Substitutions in a minibinder against an ArsR/SmtB family transcription factor

The target was a metalloregulator ArsR/SmtB family transcription factor from Pseudomonadota.

Target sequence: MDKLDTINTLDALAQESRLDIFRLLVEKGPEGLMMGAIGERLGLPHATLSFHLDKLRQSGLIKYEKQGRAAIYRANYDALVGAIRYLSENCCKESHMSCRIEIKDKNCC

Starting minibinder, 88 residues: SAYREILEEIEEAAETLKDFLERGSKDANDFFEFFVRAILDEAEEEGFSDEEIEEIAILLILMSEAFKLSPKALEEFIRYIRRRRRSQ

In silico complex, binder last:
Amino acid sequence: MDKLDTINTLDALAQESRLDIFRLLVEKGPEGLMMGAIGERLGLPHATLSFHLDKLRQSGLIKYEKQGRAAIYRANYDALVGAIRYLSENCCKESHMSCRIEIKDKNCC
Amino acid sequence: SAYREILEEIEEAAETLKDFLERGSKDANDFFEFFVRAILDEAEEEGFSDEEIEEIAILLILMSEAFKLSPKALEEFIRYIRRRRRSQ
Repeated sequence: MDKLDTINTLDALAQESRLDIFRLLVEKGPEGLMMGAIGERLGLPHATLSFHLDKLRQSGLIKYEKQGRAAIYRANYDALVGAIRYLSENCCKESHMSCRIEIKDKNCC
Repeated sequence: SAYREILEEIEEAAETLKDFLERGSKDANDFFEFFVRAILDEAEEEGFSDEEIEEIAILLILMSEAFKLSPKALEEFIRYIRRRRRSQ
């Protein structure tokens, strides 16, 4: 993940509703949720929800998959991990020290 | 009907724009552009009357002025109206 991708990821999360949506999908895990269920859980109007989901999808933070007539939305953990790695890579390089920030394997979720 | 559903969507969009502006959100112009695009897509699918299209255009113009939004999204909708009239 490069600098521009990291900026786009962070920008998409810097909004209350998009943060709530992302966290909800993270908590749901690999099964994901349909748009209607997300809207019910968060009390978001349809047009507002559609807008936020599109912003999150364009940033790479969520994916959707069509199963029949339904679209299932899921968090994209690799995008989150990639942004965190970019922010933390080369920690303490100028101090001639080695620092590691460990991120759990996505297989946990 | 599809037309009545669009009127309800416009009302909801106005509430969303009001909330964005009250919270100081930077999303208002992007949301309006997204919303106008969605209305255009639906209008192309549904076959609304000229009167219905005009009413929608008036509401979108009023919304843009009320919330001081960029006119860019409206330019695309106006081009759609002009194309529609020429094809009649």

Every structure and binding outcome described here was predicted by computation, and none was measured in an assay.

1. The first trial made two substitutions, D27Y and F31N, in helix 2 of the binder. In the starting design, our first parent, D27 formed a salt bridge with target R18 and lay against target F51, while F31 touched target A47 and F51. Predicted binding was greatly reduced, and the variant could not be placed on the target with confidence. Losing a charge pair and a hydrophobic ring together was the likely cause, though we could not divide the blame.

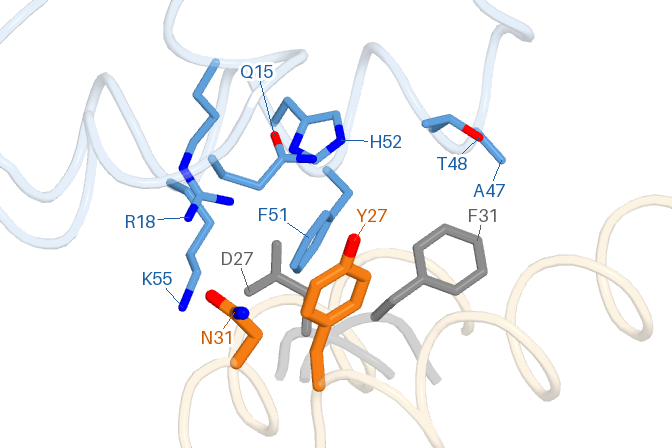
D27Y and F31N, laid onto the parent's pose near target R18, A47 and F51, with old side chains in gray, new ones in orange and target residues in blue. Each close-up shows one of several predicted models, with close polar atoms joined by dashes; the text counts only contacts that most of the models share.

2. Next came R86A, in helix 4 of the binder, where the arginine had no lasting contact with the target. Predicted binding was essentially unchanged, so the parent stayed. The alanine made no lasting contact either, which suggested that this side chain mattered little to the interface.

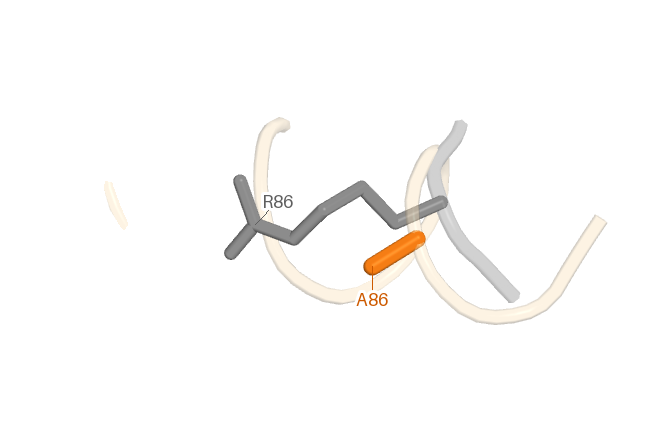
R86A, with no target residue close enough to be drawn.

3. This trial combined F31D and F34L. Binder F31 had rested on target A47 and F51, and F34, a helical turn along, on target S50, F51 and D54. The variant was predicted to bind far worse, and no reliable pose emerged. Both rings had met the same target phenylalanine, and a carboxylate and a smaller aliphatic group were probably poor partners for it.

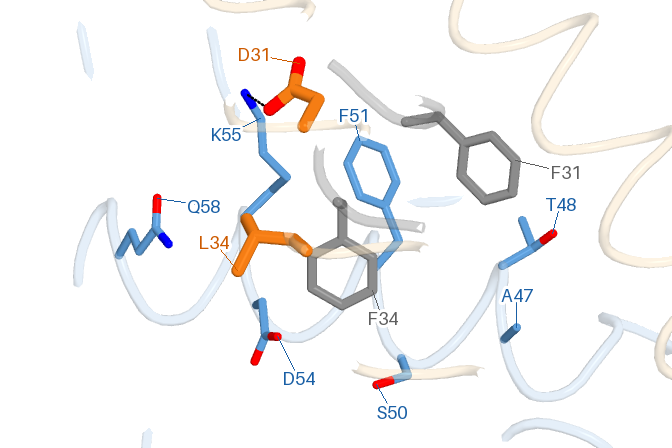
F31D and F34L, with target residues including A47, S50, F51 and D54.

4. The same two binder rings beside target F51 were then changed through F31M and F34L. Predicted binding was much weaker, with no dependable model of the complex. Methionine and leucine are both hydrophobic, so greasiness alone was apparently not enough. At least one of these positions seemed to need the size or flat face of a ring.

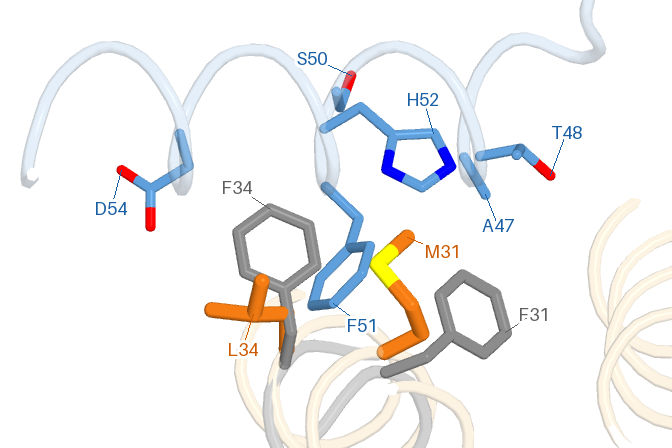
F31M and F34L, laid onto the parent's pose beside target A47, S50, F51 and D54.

5. D27M and F34Q replaced the binder aspartate that paired with target R18 and the ring that lay across target S50, F51 and D54. The combination was computed to be strongly unfavorable, and the binder's placement became uncertain. Methionine cannot form a salt bridge and glutamine has no aromatic face, so either loss could have been responsible.

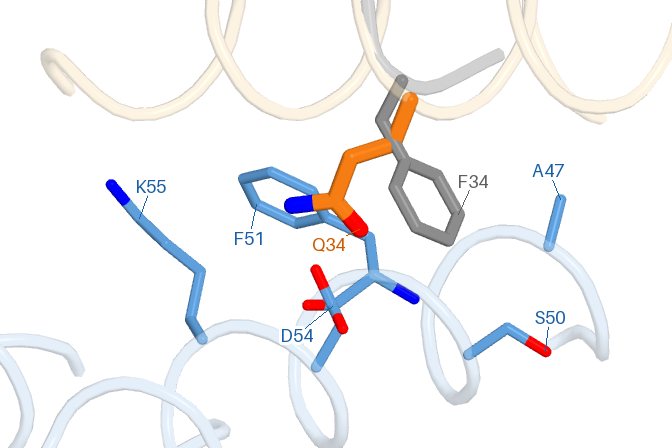
F34Q, laid onto the parent's pose near target S50, F51 and D54.

6. Here F34L was tried alone, at the binder position touching target S50, F51 and D54. Predicted binding was sharply reduced, and no trustworthy pose remained. Now we could assign an effect to one position: leucine probably could not cover the surface that the ring had covered. This substitution could also have accounted for trials 3 and 4, which therefore told us little about position 31.

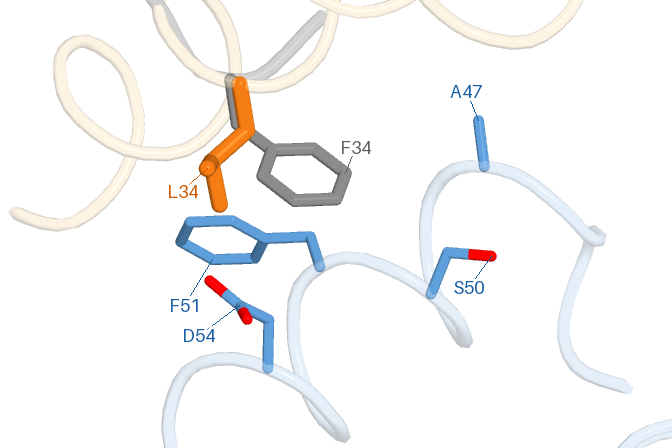
F34L, laid onto the parent's pose with target A47, S50, F51 and D54.

7. The next trial introduced two tyrosines, T16Y and F31Y. Binder T16, in helix 1, had touched target T48 and hydrogen bonded to it, and F31 had met target A47 and F51. Predicted binding was weaker, though the drop was smaller than the earlier ones. Y16 lay against target P45 and T48 without the hydrogen bond, Y31 kept target F51 but lost A47, and binder D27 gained a salt bridge to target K55. The missing hydrogen bond or the added bulk may have outweighed the new contacts.

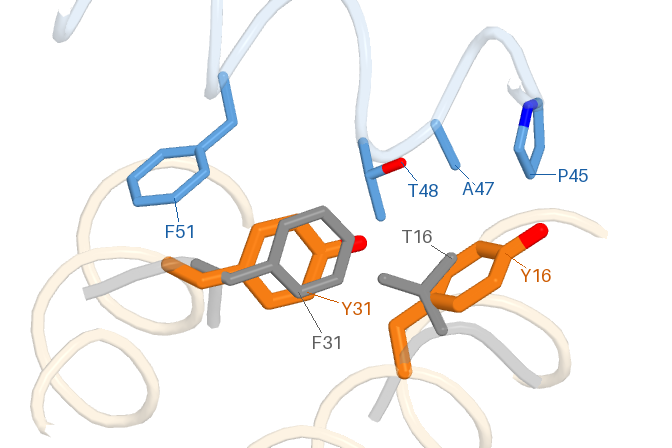
T16Y and F31Y, with target P45, A47, T48 and F51.

8. D27N exchanged an acid for an amide at the binder position that bridged to target R18 and leaned on target F51. This variant was predicted to bind much worse, and its pose could not be determined reliably. Asparagine is nearly the same size and shape as aspartate, so the negative charge facing target R18 was very likely what mattered. That reading also fitted trials 1 and 5, which had removed the same charge.

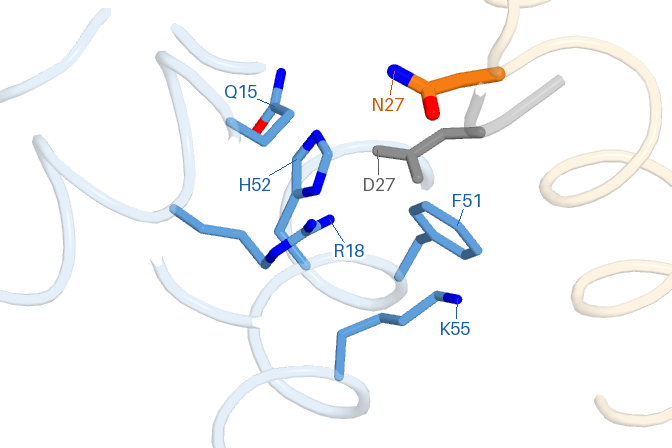
D27N, with target Q15, R18, F51, H52 and K55.

9. R23K and F34Y came together. Binder R23, in helix 1, had formed a salt bridge with target E16, and F34 had covered target S50, F51 and D54. Predicted binding was improved, and this design became the parent. K23 kept the salt bridge, while Y34 kept the ring's contacts and added a hydrogen bond to target S50. That bond was a plausible source of the gain, but neither substitution was tested alone, so the credit belonged to the pair.

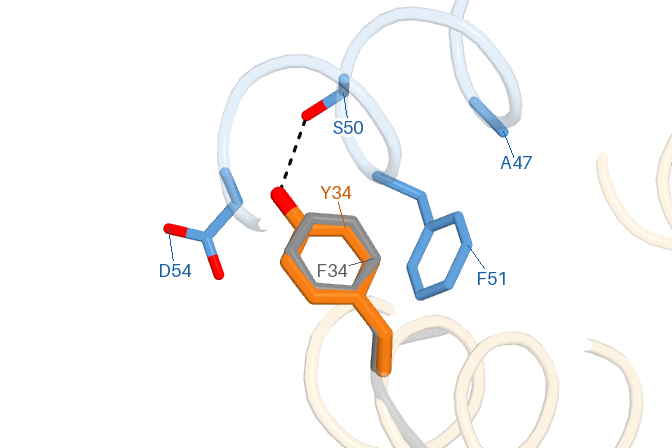
F34Y, with target A47, S50, F51 and D54.

10. On the new parent, D27S and D30R changed two acids in helix 2. Both had touched target F51, with D27 paired to target R18 and D30 to target K55. Predicted binding was far weaker, leaving no credible pose to inspect. Serine removed a charge that had already looked important, and arginine put a positive group opposite a lysine. The binder had probably lost its electrostatic match to this basic patch.

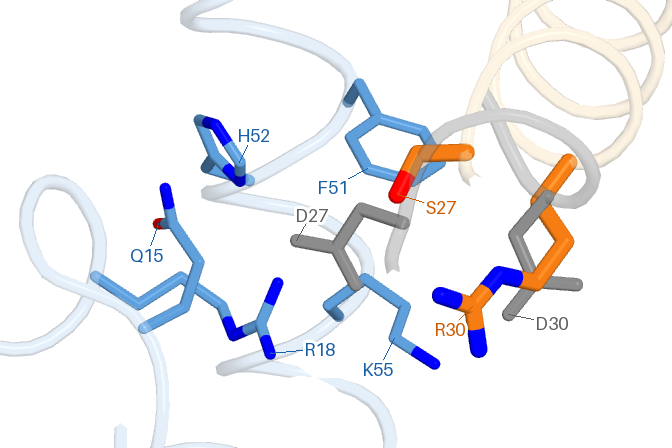
D27S and D30R, with target residues including R18, F51 and K55.

11. A38F lay farther along helix 2, where the binder's alanine had made no persistent contact with the target. The substitution was computed to be favorable and was carried forward. F38 reached target H46 and A47, and binder F31 gained a contact with target T48. Position 38 sits on the same helical face as 27, 31 and 34, so the ring probably extended the interface across a gap that a methyl group could not span.

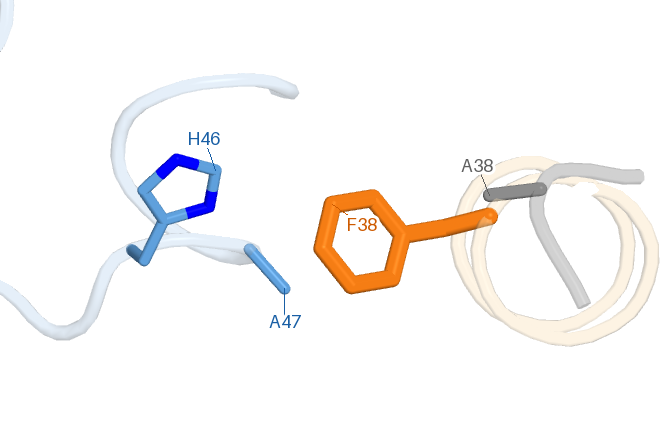
A38F, with target H46 and A47.

12. The next pair was E9R and Y34W. Binder E9, in helix 1, had no regular partner on the target, whereas Y34 hydrogen bonded to target S50 and lay over S50, F51 and D54. Predicted binding was greatly reduced, and the complex could not be modelled with confidence. Tryptophan lacks the hydroxyl and may have been too bulky for the site, although the charge reversal at position 9 could also have contributed.

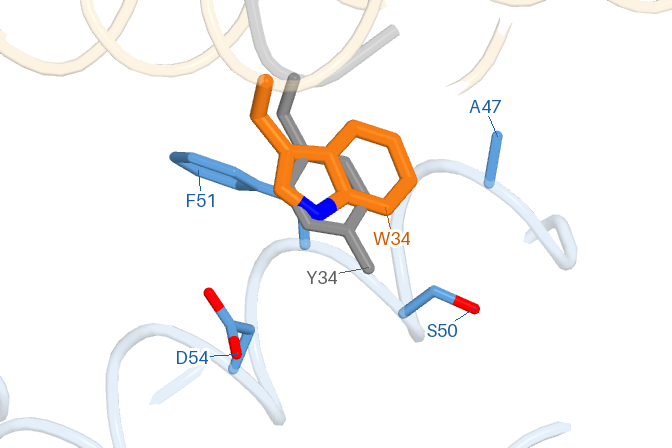
Y34W, with target A47, S50, F51 and D54.

13. D30R was then combined with F31M. In the parent, D30 touched target F51 and K55 and formed a salt bridge with the latter, while F31 sat against target T48 and F51. The variant was predicted to bind far worse, with no convincing placement on the target. Repulsion from target K55 and loss of the ring were both reasonable explanations, and this trial could not distinguish them.

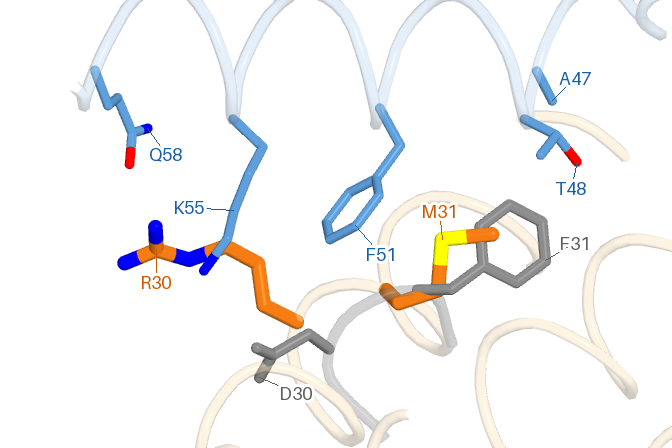
D30R and F31M, with target residues including T48, F51 and K55.

14. F38E put an acid in place of the binder ring that rested on target H46 and A47. Predicted binding was much weaker. E38 formed a hydrogen bond to target S50, but the ring's contacts were gone, as was the contact between binder F31 and target T48. A new polar bond apparently could not repay the lost packing and the cost of drawing a charge partly out of water.

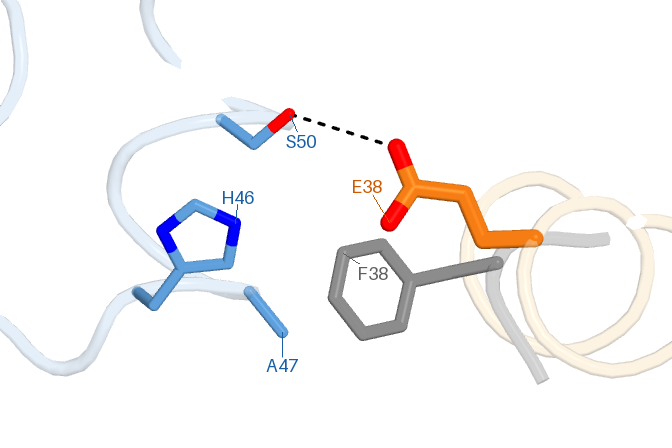
F38E, with target H46, A47 and S50.

15. K72E reversed a charge in helix 4 of the binder, where the lysine had no sustained contact with the target. Predicted binding was stronger, and the variant became the parent. E72 had no sustained contact either, so the contacts did not explain the gain. A longer-range electrostatic effect or an effect on the binder's own fold was possible, but both were conjecture.

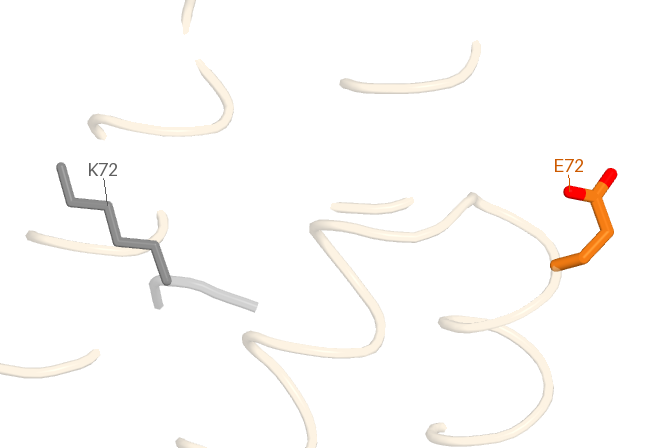
K72E, with the old binder laid onto the new pose and no target residue close enough to be drawn.

16. K26R changed the binder loop just before helix 2, where the lysine formed a salt bridge with target D11. Predicted binding was about the same, and the parent kept its lysine. R26 made the same salt bridge, suggesting that either positive side chain could serve there.

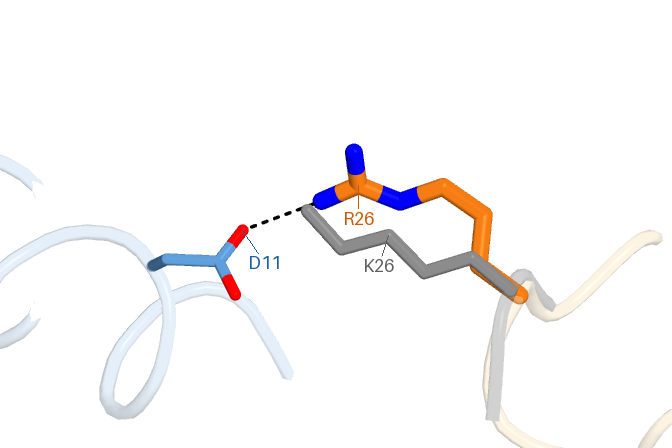
K26R, with target D11.

The best design overall was the one from trial 15, which carried R23K, F34Y, A38F and K72E. It was predicted to bind far better than the starting design, and its interface was modelled with confidence.

Final sequence: SAYREILEEIEEAAETLKDFLEKGSKDANDFFEYFVRFILDEAEEEGFSDEEIEEIAILLILMSEAFKLSPEALEEFIRYIRRRRRSQ

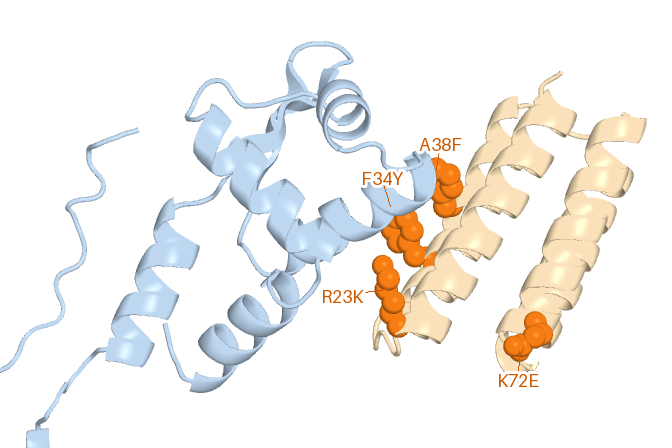
The whole final complex, with the target in pale blue, the binder in pale orange and the side chains changed by R23K, F34Y, A38F and K72E as orange spheres.

So what did this target want from a binder? The predictions favored a row of aromatic side chains on helix 2, covering the target's surface from H46 to D54. In the final binder, F31 met target T48 and F51, Y34 lay across target S50, F51 and D54 while hydrogen bonding to S50, and F38 covered target H46, A47 and S50. The evidence for rings was clearest at positions 34 and 38, where single substitutions tested them. Binder F35 touched target A47 but was never varied.

Beside those rings, the predictions favored matching charges, above all binder D27 opposite target R18. The best design also kept D30 opposite target K55, and either lysine or arginine at binder positions 23 and 26 could pair with target E16 and D11, respectively. On helix 1, it retained the small hydrogen-bonding T16 against target T48. Away from the interface, glutamate was favored over lysine at binder position 72, for reasons that remained unclear.

The clearest things to avoid, by these predictions, were neutralizing binder position 27, trading the ring at 34 for leucine, and putting an acid at 38. Arginine at 30, tryptophan at 34, tyrosine at 16 and every replacement of F31 appeared only in unfavorable pairs, so they called for caution, although their separate effects remained unknown.